# Tuning an antibody against a Pseudomonas cold shock protein

The starting design is an antibody Fv whose heavy and light chains meet around an exposed loop of a cold shock domain-containing protein from Pseudomonas. All structures and binding outcomes here are computed, not measured.

Target: MKVATGTVKSYDWIRGDWLIELDEGTEEVFINRKDWRCTALSVGKQLRFQMVHRPKGIYALPVRVHHRGGLGSE

Starting design: VH: QVQLQESGPGLVKPSETLSLTCTVSGFSYGEYVLSWIRQPPGKGLEWIGYIHDDGDTFFHSPLKSRVTISVDTSKNQFSLKLSSVTAADTAVYYCAKAQRDERGRGYSSGGLSYWGQGTLVTVSS VL: DIQMTQSPSSLSASVGDRVTITCRASENIYKYLAWYQQKQGKAPKLLLYAADKLEDGVPSRFSGSGSGTDYTLTISSLQPEDFATYFCQHQGPGSLTFGQGTKLEIK

Modelled complex:
């Protein structure tokens, strides 16, 4: 899965997801809070992520850092 | 055409559980928020909680310990339970729905376009 | 939690007047704000969403403006049917907050 970067653009209240503005590309990319439990999300936050396709569209997942006993994200 | 109707007992005794159902007809598929809101007589609107189409629920913090919201998707029926009621819980209770417009516009900006008529629940001995 | 404060709490105006109701949020809400009209004995009705966008079927004399923490509902020429209580409402991640309401009485 390719790593991408982007900025939190807005929160879509009806969808319940955040919208990401990609640094490169034009695809709509979403964040579900459940995928980012350890990260504070707000408009303007810059993130690094992997992209996955789901029924509702493209979602950003945290980039995993391999540690014994935990996962980090950006 | 989406229509919402609240139903349930109009009188509840103190310390008991208030239980209401919102039945949604004309349901359209897609993303939505279904919210419970109450209004004590002569007072303003107070949000109780809402449920997204994926089942996630969120509650007004002061009420959170007493509130359950659930859905039966096969019947398009949404339930509100409020436990340990007092006279302060006497209010008109509304269900209301937000959904995306037909062109997918208005994300992060939708409002509650559909409301039930409201049902008065009185908490009294 | 975000708090929403409306002013005034009530006002009286004549048919034809321009009426302005304000709503102030305790922090930046990025135009995630709606306005509702509620006539006595009825459910609220959505007037505007996204601070300034008019709901279908709402008369064009209603308009909204604002950004950041300060938002305004304007009725450009008051009609007899506009007698009602008006509420602002913010929605955010896992939250909804209504203002306390503004009662508009027609002289």
């Amino acid at each position: 899965m390719k790593v991408a970067t982007g900025t939190v653009k807005s929160y879509d209240w009806i969808r319940g997801d955040w919208l990401i503005e990609l640094d490169e590309g034009t695809e709509e990319v979403f964040i579900n809070r459940k995928d980012w439990r350890c990260t504070a999300l707000s408009v303007g936050k810059q993130l690094r992520f992997q992209m996955v396709h789901r029924p509702k569209g493209i979602y950003a997942l945290p980039v995993r850092v391999h540690h014994r006993g935990g996962l980090g994200s950006e | 055409q989406v229509q919402l109707q609240e139903s349930g007992p109009g009188l509840v005794k103190p310390s008991e559980t208030l239980s209401l159902t919102c039945t949604v007809s004309g349901f359209s598929y897609g993303e939505y928020v279904l919210s419970w809101i109450r209004q004590p007589p002569g007072k303003g609107l107070e949000w109780i909680g809402y449920i997204h189409d994926d089942g996630d629920t969120f509650f007004h913090s002061p009420l959170k310990s007493r509130v359950t919201i659930s859905v039966d998707t096969s019947k398009n029926q949404f339930s509100l339970k409020l436990s340990s009621v007092t006279a302060a819980d006497t209010a008109v209770y509304y269900c209301a729905k937000a959904q995306r417009d037909e062109r997918g516009r208005g994300y992060s900006s939708g409002g509650l376009s559909y409301w039930g008529q409201g049902t008065l629940v009185t908490v009294s001995s | 939690d975000i708090q929403m404060t409306q002013s005034p709490s009530s006002l009286s105006a004549s048919v034809g007047d321009r009426v302005t109701i304000t709503c102030r949020a305790s922090e930046n809400i990025y135009k995630y704000l709606a306005w509702y009209q509620q006539k006595q004995g009825k459910a609220p009705k959505l007037l505007l969403y996204a601070a300034d966008k008019l709901e279908d079927g709402v008369p064009s004399r209603f308009s909204g403006s604002g950004s950041g923490t300060d938002y305004t509902l304007t009725i450009s020429s008051l009609q007899p049917e506009d007698f009602a209580t008006y509420f602002c409402q913010h929605q955010g991640p896992g939250s909804l907050t209504f203002g306390q309401g503004t009662k508009l009485e027609i002289k």

Numbering runs sequentially along each chain. Binder residues are marked heavy or light; the rest are the target's.

Target Trp13 is surrounded by heavy Val33, Tyr50, Ala98 and Leu112 and light Gln91 and Leu96. Nearby, light Pro93 rests against Tyr11 and Trp18, while salt bridges reach Asp12, Arg15, Lys34 and Lys56. Each trial alters the baseline, the best design so far.

## Trial 1: heavy R100F/S108D, light G92P

Heavy Arg100 forms a salt bridge with Asp12, which the heavy Ser108 backbone also hydrogen-bonds. Light Gly92 grazes Tyr11 and Trp13. Do these substitutions improve predicted affinity?

Prediction: No, it drops sharply. No reliable pose emerges. Removing a positive charge and adding a negative one near Asp12 may contribute.

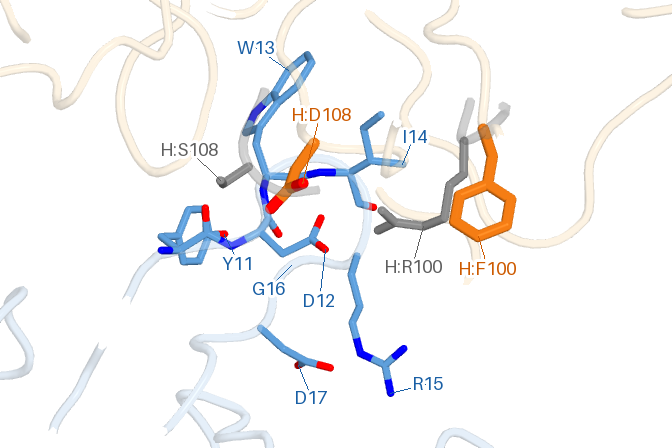
Heavy R100F/S108D overlaid on the earlier pose near Asp12 and Trp13, with old side chains gray, new ones orange and target residues blue. These views use one predicted model apiece and draw its polar contacts as dashes; a bond that most other predictions lack is treated as absent in the text.

## Trial 2: heavy Y107K

Heavy Tyr107 lies against Leu19. True or false: lysine here favors modelled binding.

Prediction: True. Lysine only brushes Asp12, but its positive charge plausibly suits that acidic neighbor. Y107K joins the baseline.

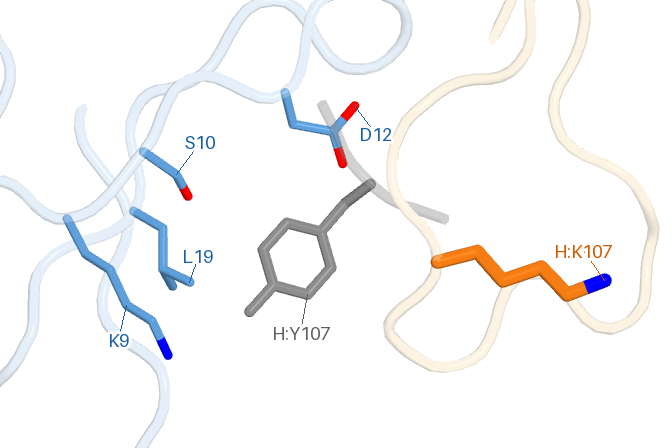
Heavy Y107K with Asp12 and Leu19.

## Trial 3: heavy Y32F/H52F/G110L

Heavy His52 contacts Ile14 and hydrogen-bonds its backbone. Heavy Tyr32 skims Ile14, and heavy Gly110 skims Trp13 and Ile14. Should this variant bind worse than the baseline?

Prediction: Yes, worse. The pose moves, with heavy Phe52 and Leu110 against Ile14 and heavy Phe32 out of contact. Phenylalanine cannot make histidine's hydrogen bond, one possible cost.

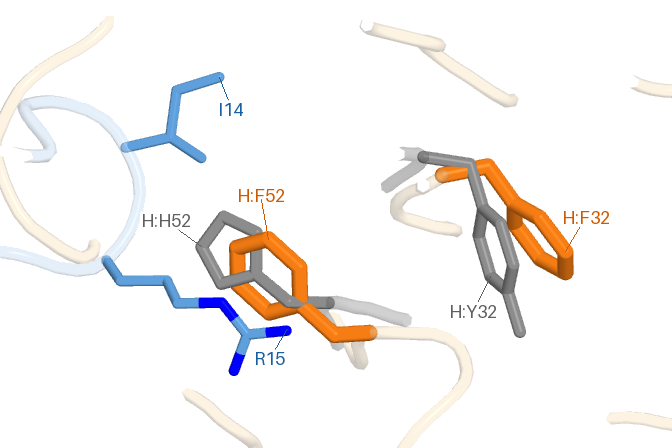
Heavy H52F/Y32F near Ile14 and Arg15, with the old binder overlaid on the new pose.

## Trial 4: heavy D56K/R100D, light P93W

Heavy Asp56 touches Lys34, heavy Arg100 pairs with Asp12, and light Pro93 meets Tyr11 and Trp18. Do these substitutions undermine the baseline?

Prediction: Yes, severely. The model finds no convincing pose. Both charge reversals could bring like charges together, and tryptophan may be too bulky.

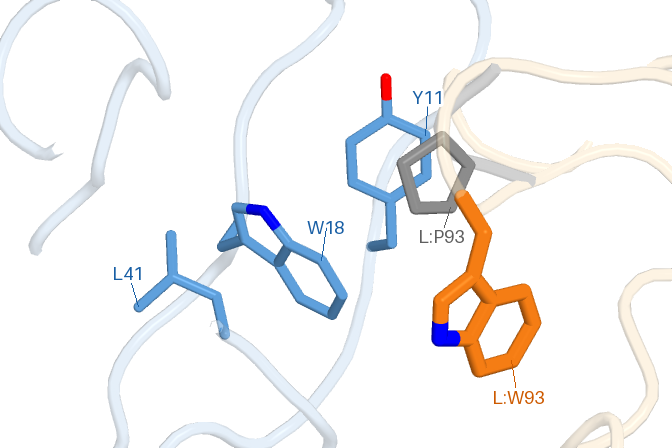
Light P93W overlaid on the earlier pose near Tyr11, Trp18 and Leu41.

## Trial 5: heavy E31D

Heavy Glu31 forms salt bridges with Arg15 and Lys56. Does a shorter acid raise predicted affinity?

Prediction: No, it holds steady. Aspartate keeps the Lys56 bridge and packs against Ile14 and Arg15, so either acid seems adequate. The baseline stays.

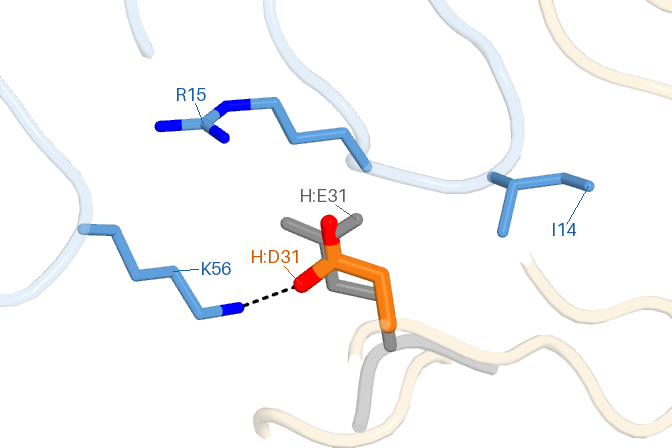
Heavy E31D with Ile14, Arg15 and Lys56.

## Trial 6: heavy R100Y

Heavy Arg100 pairs with Asp12 and leans on Ile14. True or false: tyrosine favors modelled binding.

Prediction: False; binding is about the same. The ring covers Asp12, Ile14 and Arg15, perhaps offsetting the lost salt bridge. Heavy Tyr50 also loses its hydrogen bond to Trp13. The baseline stays.

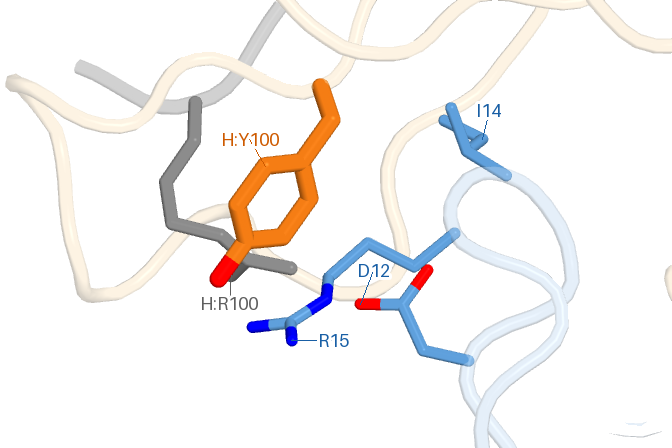
Heavy R100Y with Asp12, Ile14 and Arg15.

## Trial 7: heavy V33L, light Y30F/G92P

Heavy Val33 sits against Trp13 and Ile14, light Tyr30 touches Val43, and light Gly92 grazes Tyr11 and Trp13. Should this variant bind worse?

Prediction: Yes, far worse, with no dependable pose. Leucine might crowd Trp13, or proline might distort the light-chain loop.

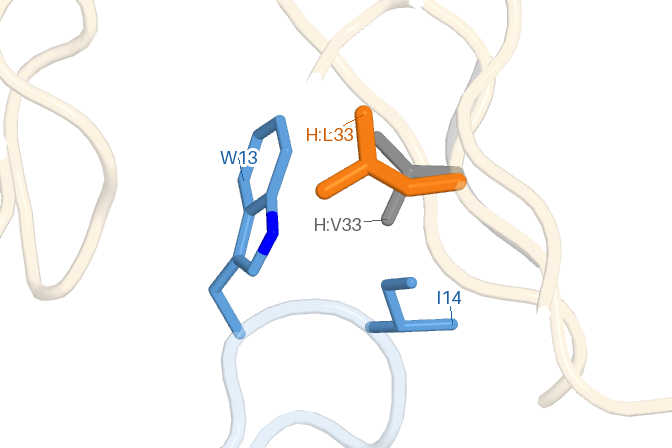
Heavy V33L with Trp13 and Ile14.

## Trial 8: heavy V33W, light Y32E/P93Y

Heavy Val33 contacts Trp13 and Ile14, light Tyr32 hydrogen-bonds the Tyr11 backbone, and light Pro93 meets Tyr11 and Trp18. Does replacing them undermine the baseline?

Prediction: Yes, badly. The complex has no trustworthy pose. Two large rings may overfill the central interface, though the loss of light Tyr32 could also matter.

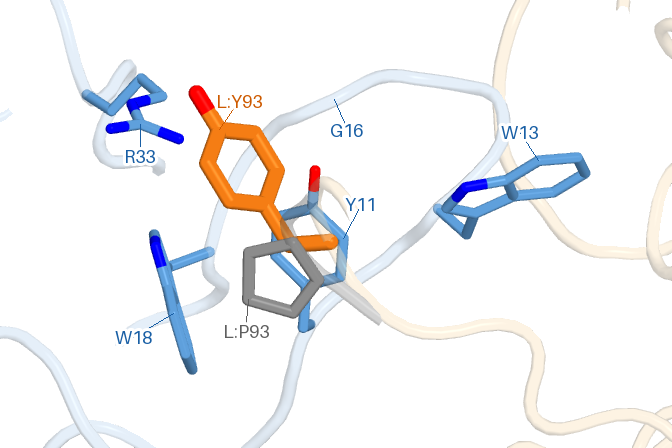
Light P93Y overlaid on the earlier pose near Tyr11, Trp13 and Trp18.

## Trial 9: heavy S109D

Heavy Ser109 touches Trp13. Does aspartate improve predicted affinity?

Prediction: No, it barely moves. Aspartate makes no lasting contact, suggesting that the serine contributes little. The baseline stays.

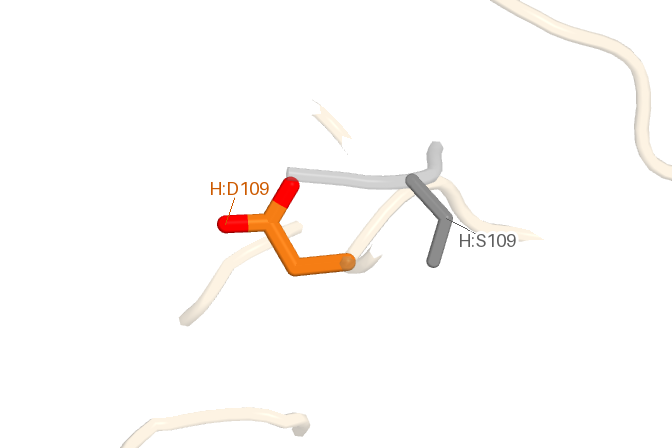
Heavy S109D, with the old binder overlaid on the new pose and no target residue close enough to draw.

## Trial 10: light Y30F

Light Tyr30 rests on Val43. True or false: removing its hydroxyl favors modelled binding.

Prediction: False; binding is essentially unaffected, and the baseline stays. The ring still meets Val43. This points to heavy V33L or light G92P as the likelier trouble in trial 7.

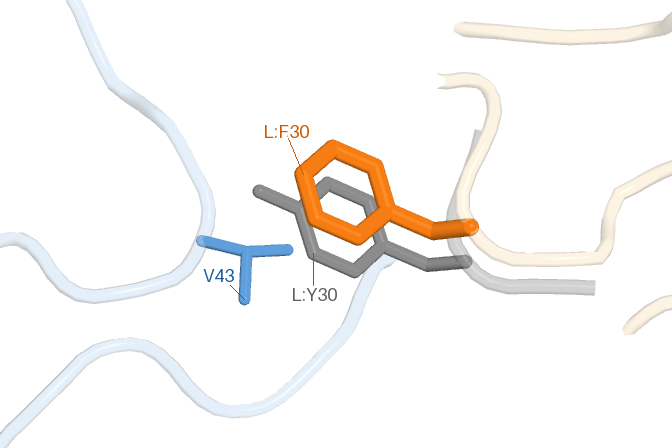
Light Y30F with Val43.

## Trial 11: heavy D101E, light G92S/P93A

Heavy Asp101 has no stable contact, light Gly92 skims Tyr11 and Trp13, and light Pro93 packs against Tyr11 and Trp18. Should this variant bind worse?

Prediction: Yes, much worse. All three new residues merely graze the target, the pose shifts, and heavy Arg100 loses Asp12 and approaches positively charged Lys56. Disturbing the light-chain loop is a plausible cause.

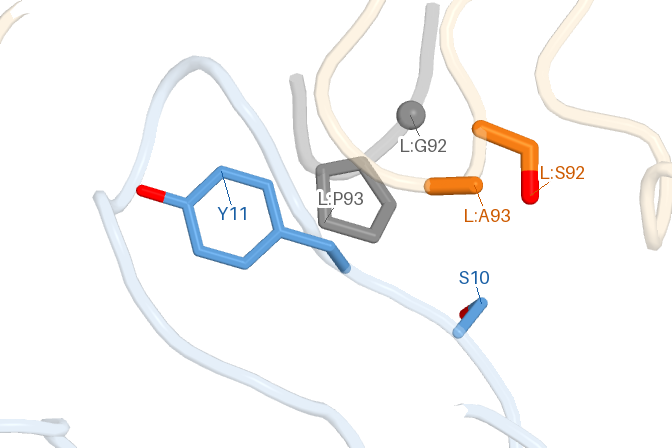
Light P93A/G92S near Ser10 and Tyr11, with the old binder overlaid on the new pose.

## Trial 12: heavy F58V/S109Y/G110R

Heavy Phe58 lies against Arg33, heavy Ser109 touches Trp13, and heavy Gly110 brushes Trp13 and Ile14. Do these substitutions undermine the baseline?

Prediction: Yes, they do. Heavy Tyr109 and Arg110 contact Trp13, but heavy Val58 loses Arg33. That lost packing or extra bulk in place of glycine could be responsible.

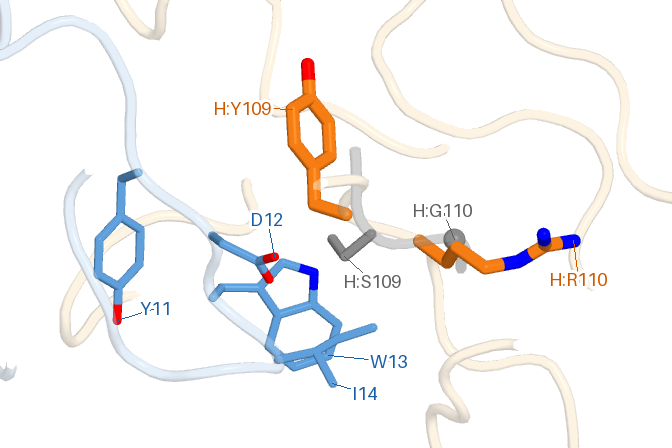
Heavy S109Y/G110R with Tyr11, Asp12, Trp13 and Ile14.

## Trial 13: heavy E31D/R100Y/G104R

Heavy Glu31 pairs with Arg15 and Lys56, heavy Arg100 pairs with Asp12, and heavy Gly104 makes no steady contact. Does this combination improve predicted affinity?

Prediction: Yes, it improves, and all three carry forward. Heavy Asp31 keeps both bridges, heavy Tyr100 covers Asp12, Ile14 and Arg15, and heavy Arg105 gains contact with Phe30. The first two substitutions are neutral alone and heavy Arg104 has no steady contact, so the gain may be indirect or joint.

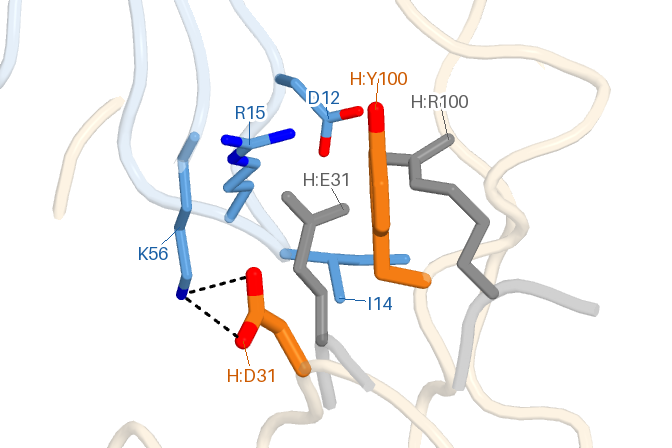
Heavy E31D/R100Y with Asp12, Ile14, Arg15 and Lys56.

## Trial 14: heavy S109R

Heavy Ser109 now hydrogen-bonds Asp12 and the Trp13 backbone. True or false: arginine favors modelled binding.

Prediction: False; little changes, and the baseline stays. Arginine only skims Trp13. With either charge tolerated, this position seems permissive.

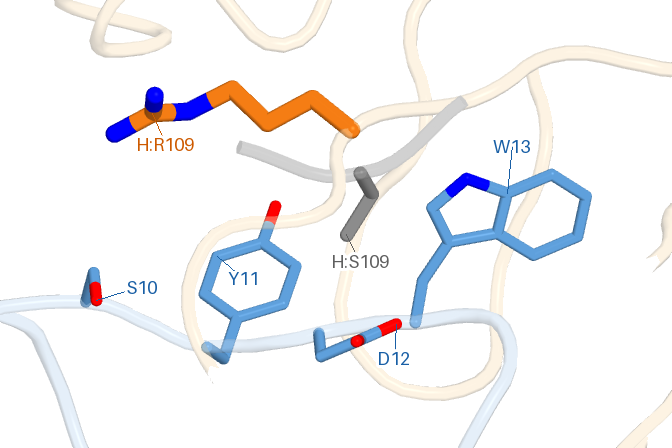
Heavy S109R with Asp12 and Trp13.

## Trial 15: heavy L112Y

Heavy Leu112 packs against Trp13. Should the tyrosine variant bind worse?

Prediction: Yes, worse. Tyrosine still touches Trp13, so the contacts do not explain the decline. A larger, more polar side chain may fit less well.

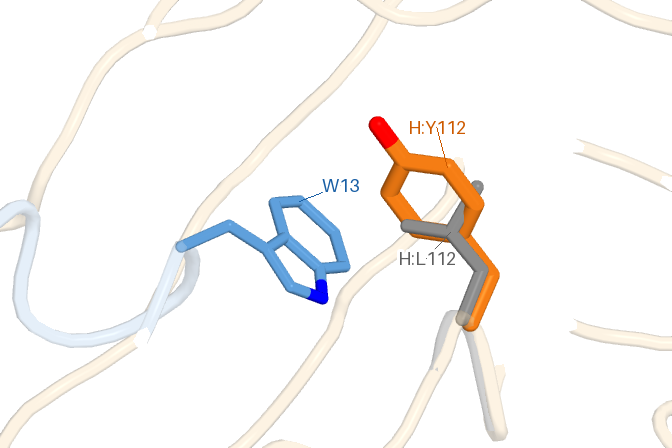
Heavy L112Y near Trp13, with the old binder overlaid on the new pose.

## Trial 16: light G94Y

Light Gly94 just reaches Tyr11. Does tyrosine here undermine the baseline?

Prediction: No, it builds on it, and G94Y is kept. The ring packs against Trp18 and the residue hydrogen-bonds the Leu41 backbone, probably exploiting surface that glycine leaves unused. Heavy Tyr100 also gains a hydrogen bond to Asp17.

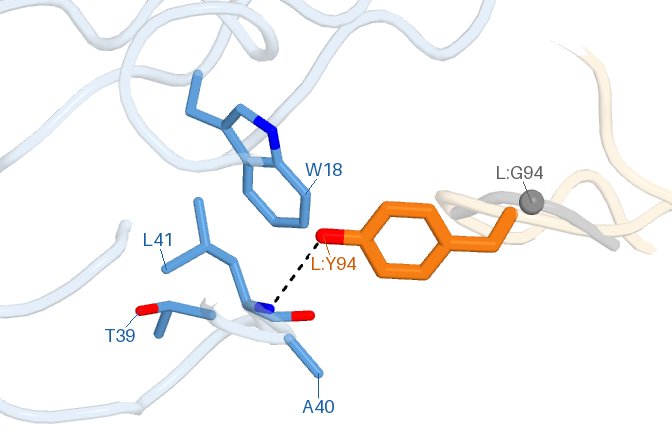
Light G94Y near Trp18 and Leu41, with the old binder overlaid on the new pose.

## Trial 17: heavy R105F

Heavy Arg105 lies against Phe30 and Lys56, hydrogen-bonding Tyr59 and the Lys56 backbone. Does phenylalanine improve predicted affinity?

Prediction: No, it drops. Phenylalanine makes no stable contact, and heavy Gly106 loses its backbone bonds to Ser10 and Tyr11. Arginine's long reach and polar tip probably anchor this loop.

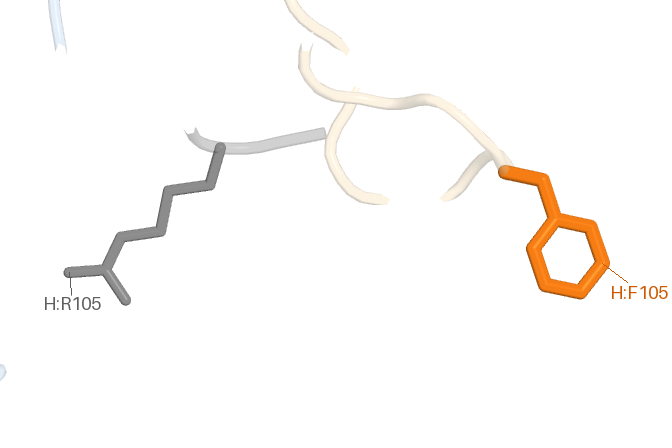
Heavy R105F, with the old binder overlaid on the new pose and no target residue close enough to draw.

## Trial 18: light P93E

Light Pro93 sits against Tyr11 and Trp18. True or false: glutamate favors modelled binding.

Prediction: False; it strongly disfavors binding. Glutamate keeps both contacts and adds a backbone hydrogen bond to Tyr11, but heavy Tyr50 loses Trp13 and heavy Asp56 loses Arg37. Every variant replacing this proline fares far worse, suggesting that its compact, rigid ring matters.

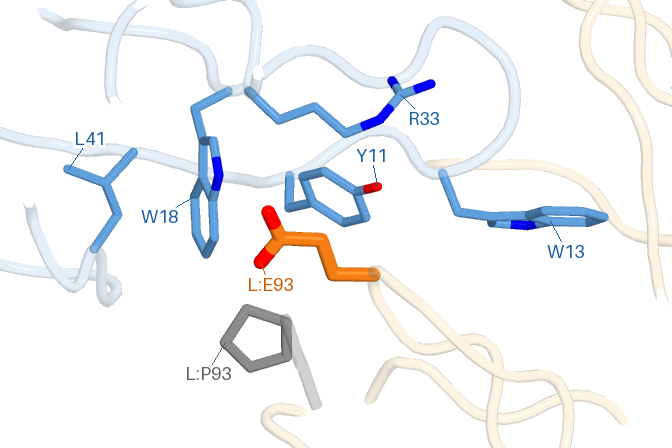
Light P93E with Tyr11, Trp13 and Trp18.

## The resulting design

The best design carries heavy E31D/R100Y/G104R/Y107K and light G94Y. It is predicted to bind far better than the start, with a confidently modelled interface.

Final design: VH: QVQLQESGPGLVKPSETLSLTCTVSGFSYGDYVLSWIRQPPGKGLEWIGYIHDDGDTFFHSPLKSRVTISVDTSKNQFSLKLSSVTAADTAVYYCAKAQYDERRRGKSSGGLSYWGQGTLVTVSS VL: DIQMTQSPSSLSASVGDRVTITCRASENIYKYLAWYQQKQGKAPKLLLYAADKLEDGVPSRFSGSGSGTDYTLTISSLQPEDFATYFCQHQGPYSLTFGQGTKLEIK

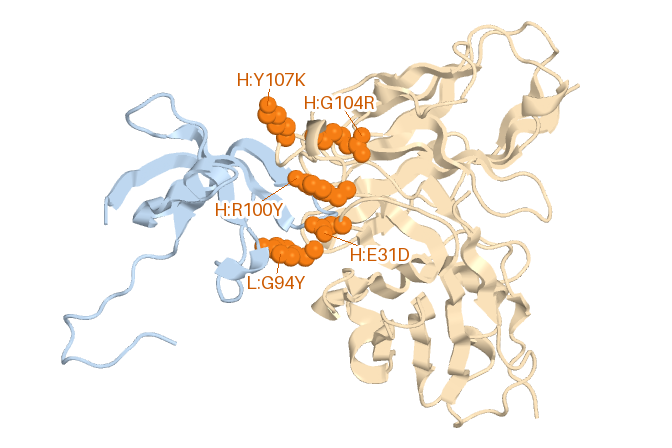
The final complex, target pale blue and binder pale orange, with side chains that differ from the start as orange spheres.

## What this target wants

The predictions favor a snug, largely hydrophobic enclosure for Trp13 and Ile14, built from heavy Val33, Tyr50 and Ala98 and light Leu96, with leucine preferred to tyrosine at heavy 112. Against Tyr11 and Trp18, they favor light Pro93 flanked by light Tyr32 and Tyr94.

Around that core, the best model matches charges: heavy Asp31 and Glu102 face Arg15, heavy Asp54 and Asp56 face the Arg33, Lys34 and Arg37 patch, and heavy Lys107 pairs with Glu28. Heavy His52 and Arg105 supply hydrogen bonds, while heavy Tyr100 spans Asp12, Ile14 and Arg15. Heavy 109 tolerates either charge, and light 30 accepts tyrosine or phenylalanine.

The predictions argue against replacing light Pro93 or trading heavy Arg105 for a nonpolar ring. Enlarging heavy Val33 or Gly110, altering light Gly92 and introducing charges that match nearby target charges also look risky, although that evidence comes only from combined substitutions.